User: How does a small helical binder grip a surface that mixes greasy side chains with long, flexible, positively charged ones? The target is 50S ribosomal protein L7 from an unclassified bacterium, possibly just one domain of it, and the binder is an 83-residue minibinder.

Target sequence: MSEVDNQKLLALLGLARRAGKLALGFSAVEQLVRKPGRTMVIAASDMGAAQKSKVQRFENLAGLVDDALTGRQMAAAFGREKLVIAGVNDPGFVKGIKKLLDAPSGGA

Starting binder: SRLRRTVEELHRLAIRLGKEFGMSERVLRRILREIRKEEDPEEIRKIMRQLIEFIILPAEDYEEGSEEAKRELREIMREAERQ

Predicted starting complex, target first:
């Protein structure tokens, strides 16, 4: 179940990137969080403790997904050597991610 | 090409459904422009699948028309896969 959900999450994030709506990396996500609108943050499940502390200080989040993707998976998906965090504040993508997370697995 | 015609059908449907479901027209149009720029048919189909899934997820909140909308989008995708 979780591997299928991971692929659907990556597909949504890829689409958000094509739409110009995906923030990649801490600097971009920090800038995004300061804007109006609540940010959905995707954090690598294997993120280090110092990085987790930074994420915990973010305010006004629409949600936090921290158990779906590893840093390796995120980095590979977006052509980065390292990537442990991404964010989106577009209401459509935030809603889509929330619905994906709430859906029963195996929407066969 | 037939795939390009199917992309144009998806464009019209996505804009109509996006309006109906309160989705950003600007976001949808940007994605559709990315599809139109793509020359590789498999990449075109990949982006089409992603867009269709993006639209279908929130459609479940709209009782009227949501099942018809899902059927229309899935038929578009089936047509694209046949080409």
């Amino acid at each position: 179940m979780s591997e299928v959900d991971n692929q659907k999450l990556l597909a949504l994030l890829g689409l958000a990137r094509r739409a110009g709506k995906l923030a990649l990396g801490f600097s971009a996500v920090e800038q995004l969080v300061r804007k109006p609108g609540r940010t959905m943050v995707i954090a690598a499940s294997d993120m280090g403790a110092a990085q987790k502390s930074k994420v915990q200080r973010f305010e006004n989040l629409a949600g936090l997904v921290d158990d779906a993707l590893t840093g390796r998976q995120m980095a590979a998906a977006f052509g980065r050597e390292k990537l442990v965090i991404a964010g989106v504040n577009d209401p459509g993508f935030v809603k889509g991610i929330k619905k994906l997370l709430d859906a029963p697995s195996g929407g066969a | 090409s037939r795939l390009r015609r199917t992309v144009e059908e998806l464009h019209r449907l996505a804009i109509r459904l996006g309006k109906e479901f309160g989705m950003s027209e600007r976001v949808l149009r940007r994605i559709l422009r990315e599809i139109r720029k793509e020359e590789d048919p498999e990449e075109i189909r990949k982006i089409m699948r992603q867009l269709i899934e993006f639209i279908i997820l929130p459609a479940e909140d709209y009782e009227e028309g949501s099942e018809e909308a899902k059927r229309e989008l899935r038929e578009i995708m089936r047509e694209a896969e046949r080409q």

Reply: It has to cover the nonpolar surface while leaving the charges in water or paired. Here the target presents L12, L15, A19 and F93 among the basic K8, R18, K21, K95 and K99. Every structure and every effect on binding described here is a computed prediction, not a measurement.

In the starting model, the binder's second helix lays V27, R30 and I31 on the target, and its third adds I47, Q50, F54, L57 and P58. The binder's E34 and E43 form salt bridges with target R18, and its D61 with target K95 and K99.

User: True or false: F54Y makes the binder grip the target more weakly.

Reply: True, the mutant is predicted to be weaker, so the starting design stays. In the binder's third helix, Y54 lies against target L12, L15, G92 and F93, just as phenylalanine does. The likely cost is putting a hydroxyl in a nonpolar pocket. Elsewhere, binder E53 gains a salt bridge with target K8, but binder E34 loses its bridge to target R18, and binder R26 nears the like charge of target K21.

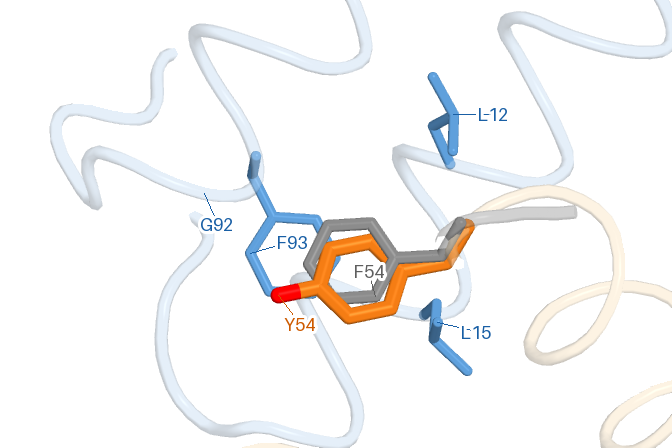
F54Y beside target L12, L15, G92 and F93, with the old side chain gray, the new one orange and target residues blue. Only one of the repeated predictions is pictured each time, with dashes for its possible hydrogen bonds; some don't hold up in repeat predictions, and the text doesn't count them.

User: In which direction does L51I/F54M push binding?

Reply: Sharply downward in the prediction, with no reliable bound arrangement. Binder L51 only grazes target L15 beforehand, while F54 fills the pocket beside it. Flexible methionine may replace a flat ring poorly, but the two mutations share the result, and neither is kept.

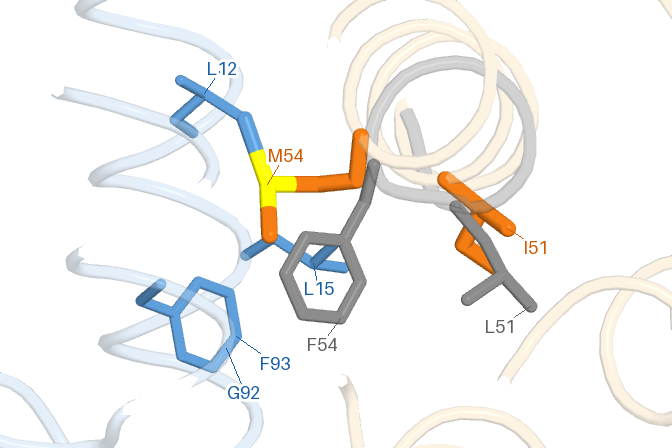
L51I/F54M with target L12, L15, G92 and F93.

User: Were the binder to carry P58R, how would it fare against the best design so far?

Reply: It is predicted to fare far better, and becomes the best design so far. Like the proline, R58 rests against target K95, now bringing like charges together, while binder Q50 and L57 lose touch with target L15 and L12, respectively. These contacts don't explain the gain. Possibly removing proline, which lacks a backbone NH, lets the third helix form more regularly.

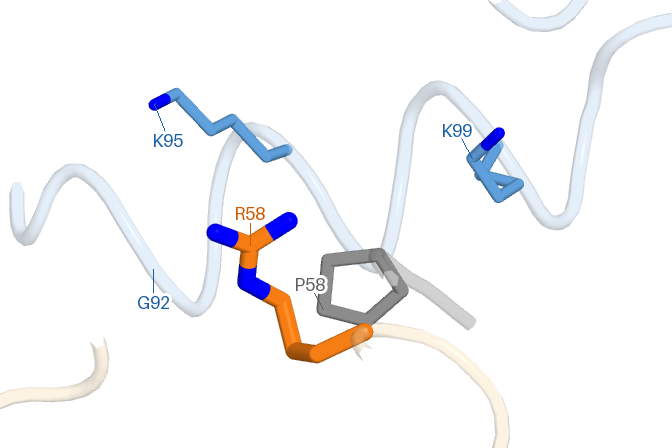
P58R with target G92, K95 and K99.

User: Is complex formation favoured or disfavoured by I47Y/F54L?

Reply: Strongly disfavoured, by the prediction, and no convincing complex emerges. Binder I47 normally leans on target R18. Tyrosine could crowd that spot, or leucine could underfill the pocket at binder position 54; this pair cannot tell us which.

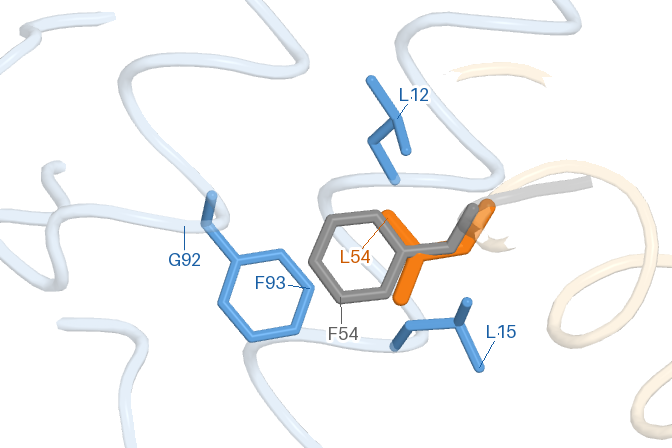
The F54L mutation with target L12, L15, G92 and F93.

User: Is I47Q likely to hurt the interaction?

Reply: No, predicted binding stays about the same, and I47Q is not kept. Glutamine leans on target R18 as isoleucine does, and binder Q50 gains a hydrogen bond to that arginine. Position 47 apparently doesn't need a hydrophobic side chain.

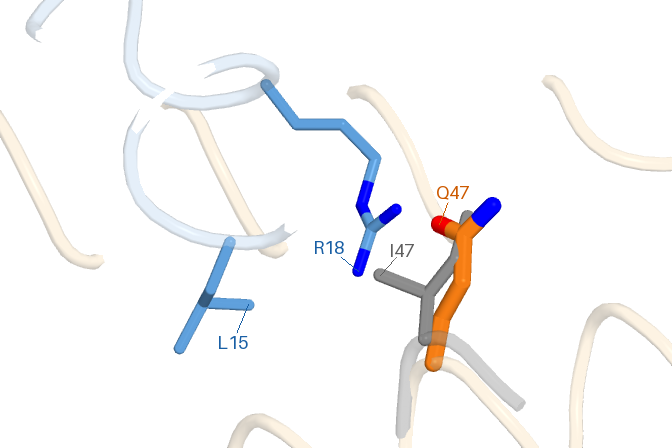
I47Q with target L15 and R18.

User: True or false: Q50E/E60L weakens binding.

Reply: False, the computed binding barely shifts, so neither is adopted. Binder E50 keeps the contact with target A11, reaches L15 and forms a salt bridge with R18. Binder L60 settles against target K99, which the glutamate hardly reaches. Binder K46 also comes close to target R18, and that repulsion may offset the new contacts.

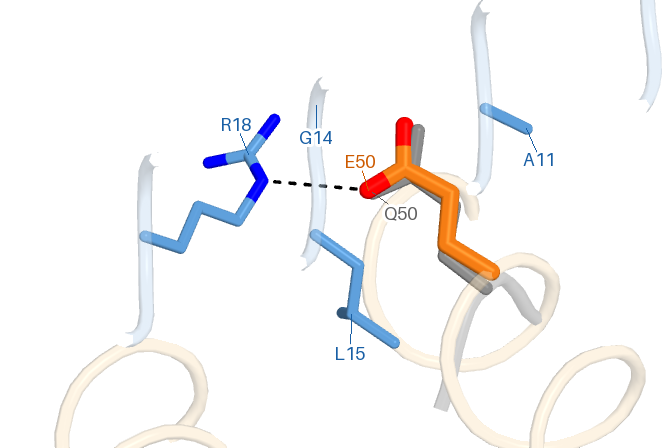
The Q50E mutation with target A11, G14, L15 and R18.

User: Which way does I47G/E53L move binding?

Reply: Upward in the prediction, so the best design so far now carries I47G/E53L/P58R. Binder E53 has no stable contact, whereas L53 lies against target K8 and L12, plausibly extending the hydrophobic seal. G47 only brushes target L15 and R18. Meanwhile binder E38, in a loop, forms a salt bridge with target R18, and binder Q50 hydrogen-bonds to it and regains target L15. Glycine may make room for this, but neither mutation can be credited alone.

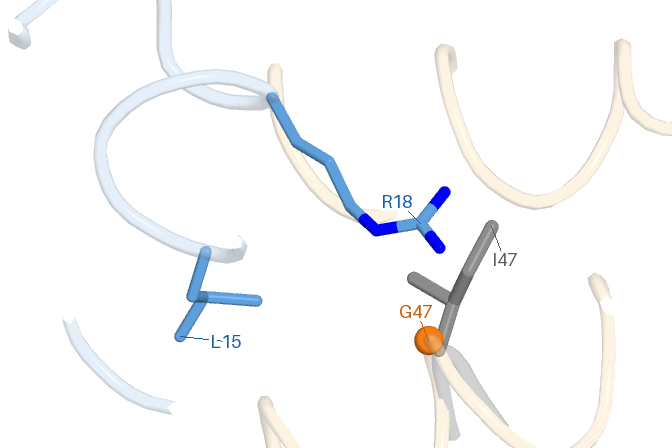
The I47G mutation with target L15 and R18.

User: How would a binder with R30Y compare with that design?

Reply: It is expected to be on par, and is not kept. From the second helix, tyrosine covers target A19 as arginine does, while binder V27 slips off target F93. The ring seems to add nothing here.

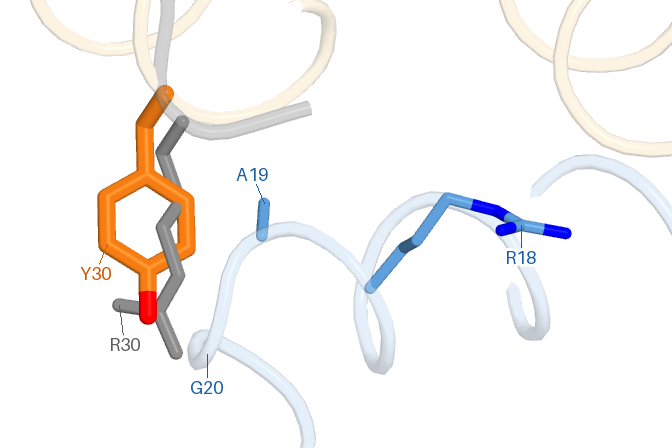
R30Y with target R18, A19 and G20.

User: Does R30A favour or disfavour the complex?

Reply: Neither, by the prediction, so R30 stays. Alanine scarcely reaches target R18 and A19. With arginine, tyrosine and alanine faring alike, the binder's contact from position 30 looks dispensable.

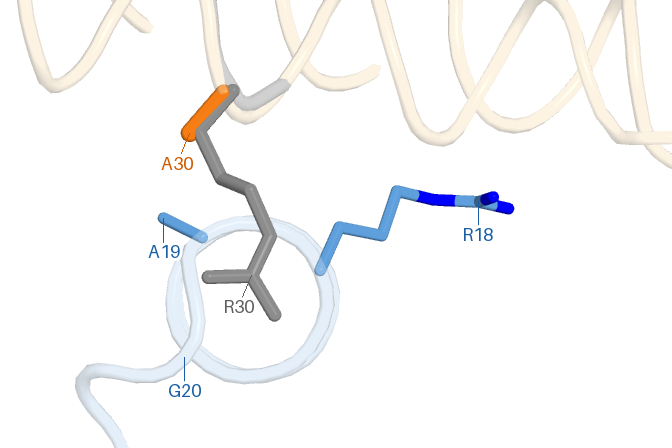
R30A with target R18, A19 and G20.

User: Would Q50Y/F54S harm the interaction?

Reply: Yes, severely in the prediction, which finds no dependable pose. Binder Q50 normally fits against target A11, G14 and L15 and hydrogen-bonds to R18. Tyrosine may be too large there, and serine would leave the pocket of binder F54 mostly empty. Either could be responsible.

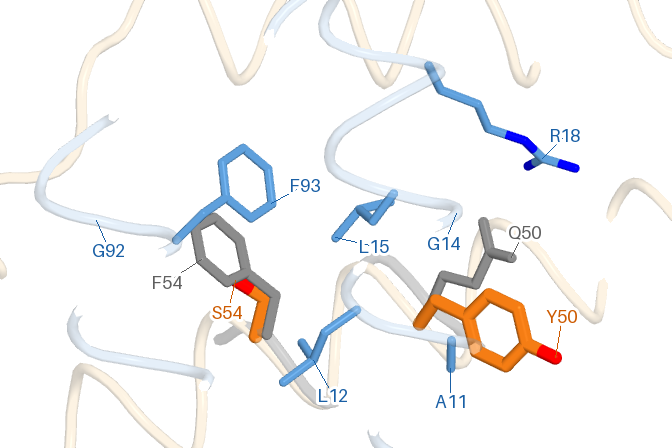
Q50Y/F54S with target A11, L12, G14, L15, R18, G92 and F93.

User: True or false: E43R makes this a weaker binder.

Reply: False, predicted binding hardly changes, and E43 is retained. The salt bridge from the binder's third helix to target R18 gives way to a backbone hydrogen bond with the same residue. Tolerating a charge reversal suggests that this bridge matters little, perhaps because R18 has other partners.

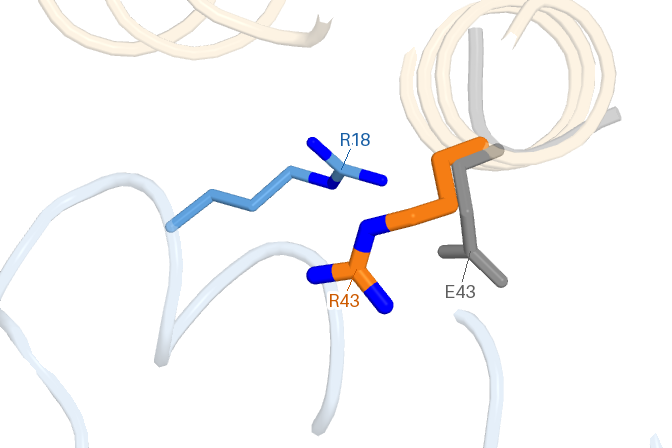
E43R with target R18.

User: Where does F54R send binding?

Reply: Steeply downward, the prediction says, with no trustworthy complex left. This time the change at binder position 54 stands alone. It replaces the ring that meets target L12, L15, G92 and F93 with a charged group, which would probably pay heavily to shed its water in that pocket.

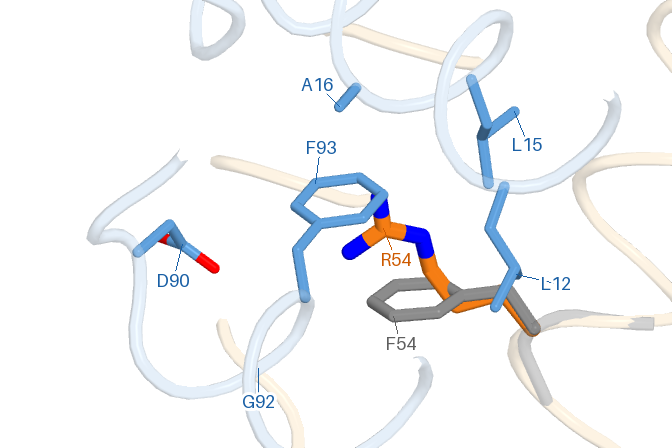
F54R laid onto the earlier design's pose, with target L12, L15, A16, D90, G92 and F93.

User: With E38Q, how would the binder do against the best design so far?

Reply: Likely about the same, so it is not adopted. In the model, the binder's loop loses its salt bridge to target R18, which glutamine barely reaches, but binder E34 forms one instead. The nearby acids seem able to stand in for one another.

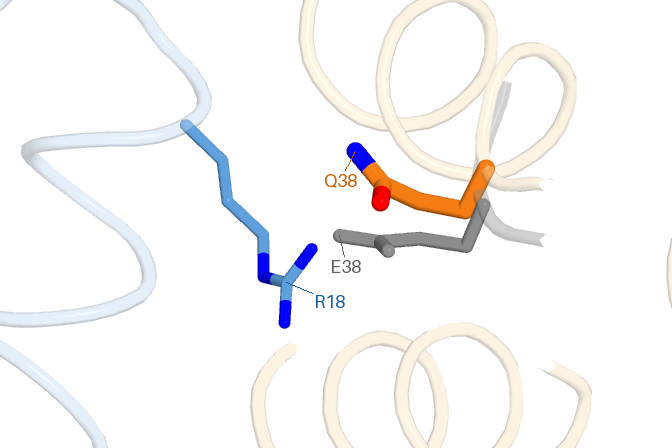
E38Q with target R18.

User: Is complex formation helped or hindered by Q50E on its own?

Reply: Neither, as computed, and Q50 remains. Glutamate keeps the fit against target A11, G14 and L15 and turns the hydrogen bond with R18 into a salt bridge. As with Q50E/E60L, the extra charge brings no predicted benefit, perhaps because the side chain's shape matters more.

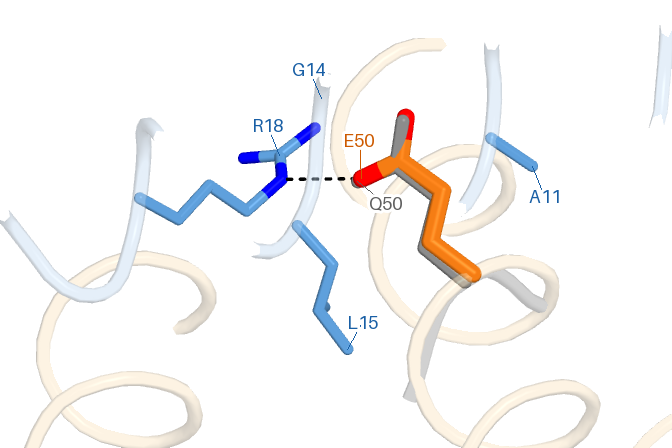
Q50E with target A11, G14, L15 and R18.

User: Is L57F likely to damage the interaction?

Reply: Yes, it is predicted to weaken binding, so leucine stays. Binder L57 sits against target L12, K99 and L100. Phenylalanine keeps those and adds K8, and binder D61 gains a salt bridge with target K95. The added contacts don't account for the loss; a rigid ring may simply fit this space less well.

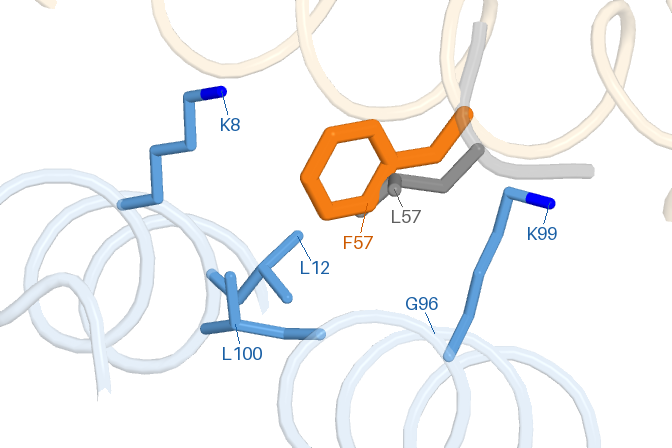
L57F with target K8, L12, G96, K99 and L100.

User: True or false: I31K/F54I lowers affinity.

Reply: True, predicted affinity falls greatly, and no credible pose remains. Binder I31 normally covers target L15 and A19, so lysine brings a charge to a nonpolar patch near target R18. Isoleucine at binder position 54 is hydrophobic but lacks the ring's reach. Both are plausible liabilities, and this mutant doesn't separate them.

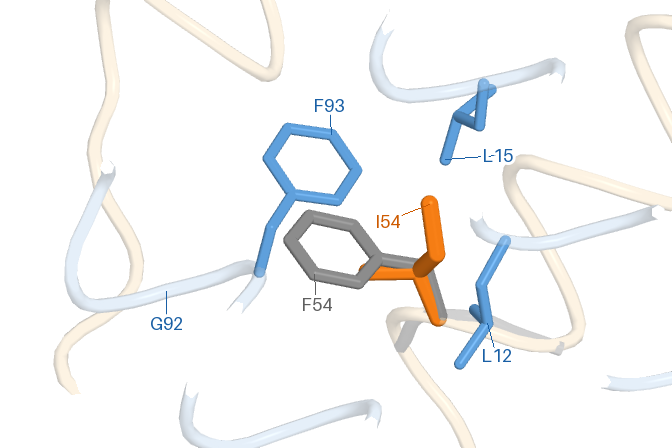
The F54I mutation laid onto the earlier design's pose, with target L12, L15, G92 and F93.

User: In which direction does I35E/G47E shift binding?

Reply: Far downward, again with no reliable modelled complex. Binder I35 barely meets target R18, and G47 only skims L15 and R18, so lost contacts explain little. The glutamates might crowd the acids already around that arginine, or losing I35 might unsettle the binder's fold. Size alone at position 47 is a doubtful cause, since isoleucine and glutamine both fit earlier.

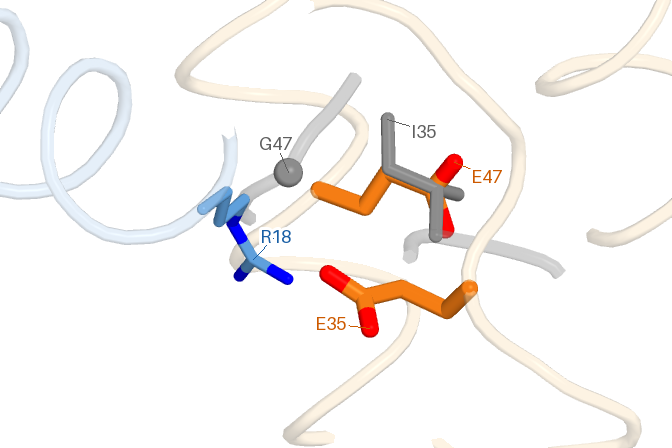
I35E/G47E laid onto the earlier design's pose, with target R18.

User: Were the binder to carry L57W/R58S, how would it compare?

Reply: It is predicted to bind less well, and is not kept. Binder W57 lies against target G96, K99, L100 and A103, with hydrogen bonds involving the backbone at G96 and K99, but leaves L12. Binder S58 drops the like-charge approach to target K95 and barely meets K99. Binder I31 gains target R18, but V27 loses target F93 and L53 loses target L12. A bulky ring disturbing the fit would agree with L57F, though R58S may contribute.

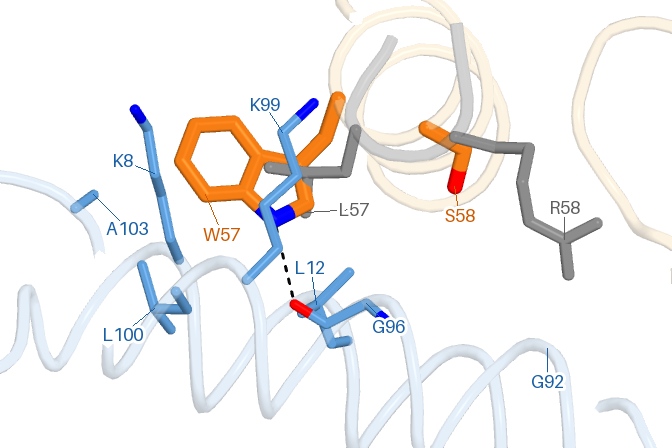
L57W/R58S with target K8, L12, G92, G96, K99, L100 and A103.

User: Which design comes out best overall?

Reply: The one carrying I47G/E53L/P58R. It is predicted to bind far better than the starting design, with a confidently modelled interface.

Final binder: SRLRRTVEELHRLAIRLGKEFGMSERVLRRILREIRKEEDPEEIRKGMRQLILFIILRAEDYEEGSEEAKRELREIMREAERQ

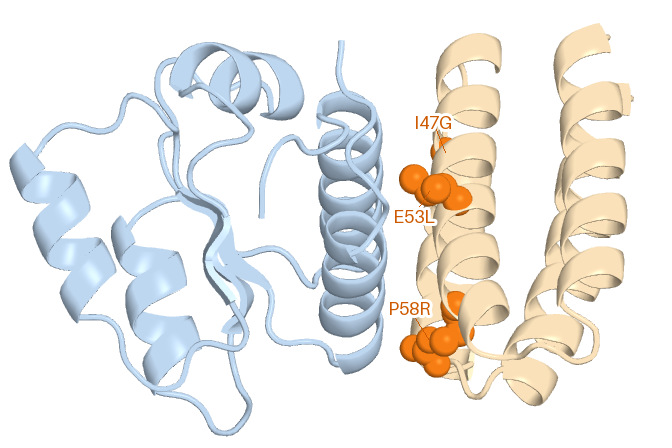
The whole final complex, with the target pale blue, the binder pale orange and side chains that differ from the start as orange spheres.

User: So what does this target want from a binder?

Reply: The predictions favor a close-fitting hydrophobic centre. Binder position 54 wants phenylalanine against target L12, L15, G92 and F93. Tyrosine is worse, arginine far worse, and every double mutant that replaces the ring is far worse too. At binder position 57, leucine is favored over larger aromatics beside target L12, K99 and L100. Binder V27, I31 and L51 complete the nonpolar face, though none is tested alone.

The predicted gains come from arginine replacing proline at binder position 58, and from glycine at 47 together with leucine at 53, which covers target K8 and L12. Binder position 50 takes glutamine or glutamate equally, and position 30 is permissive.

Around target R18, binder E38 and E43 each seem replaceable, and a further salt bridge brings no predicted gain. The predictions argue against putting polar or charged groups in the central pocket, against the I35E/G47E pair of extra acids, and against adding bulk merely to touch more of the target.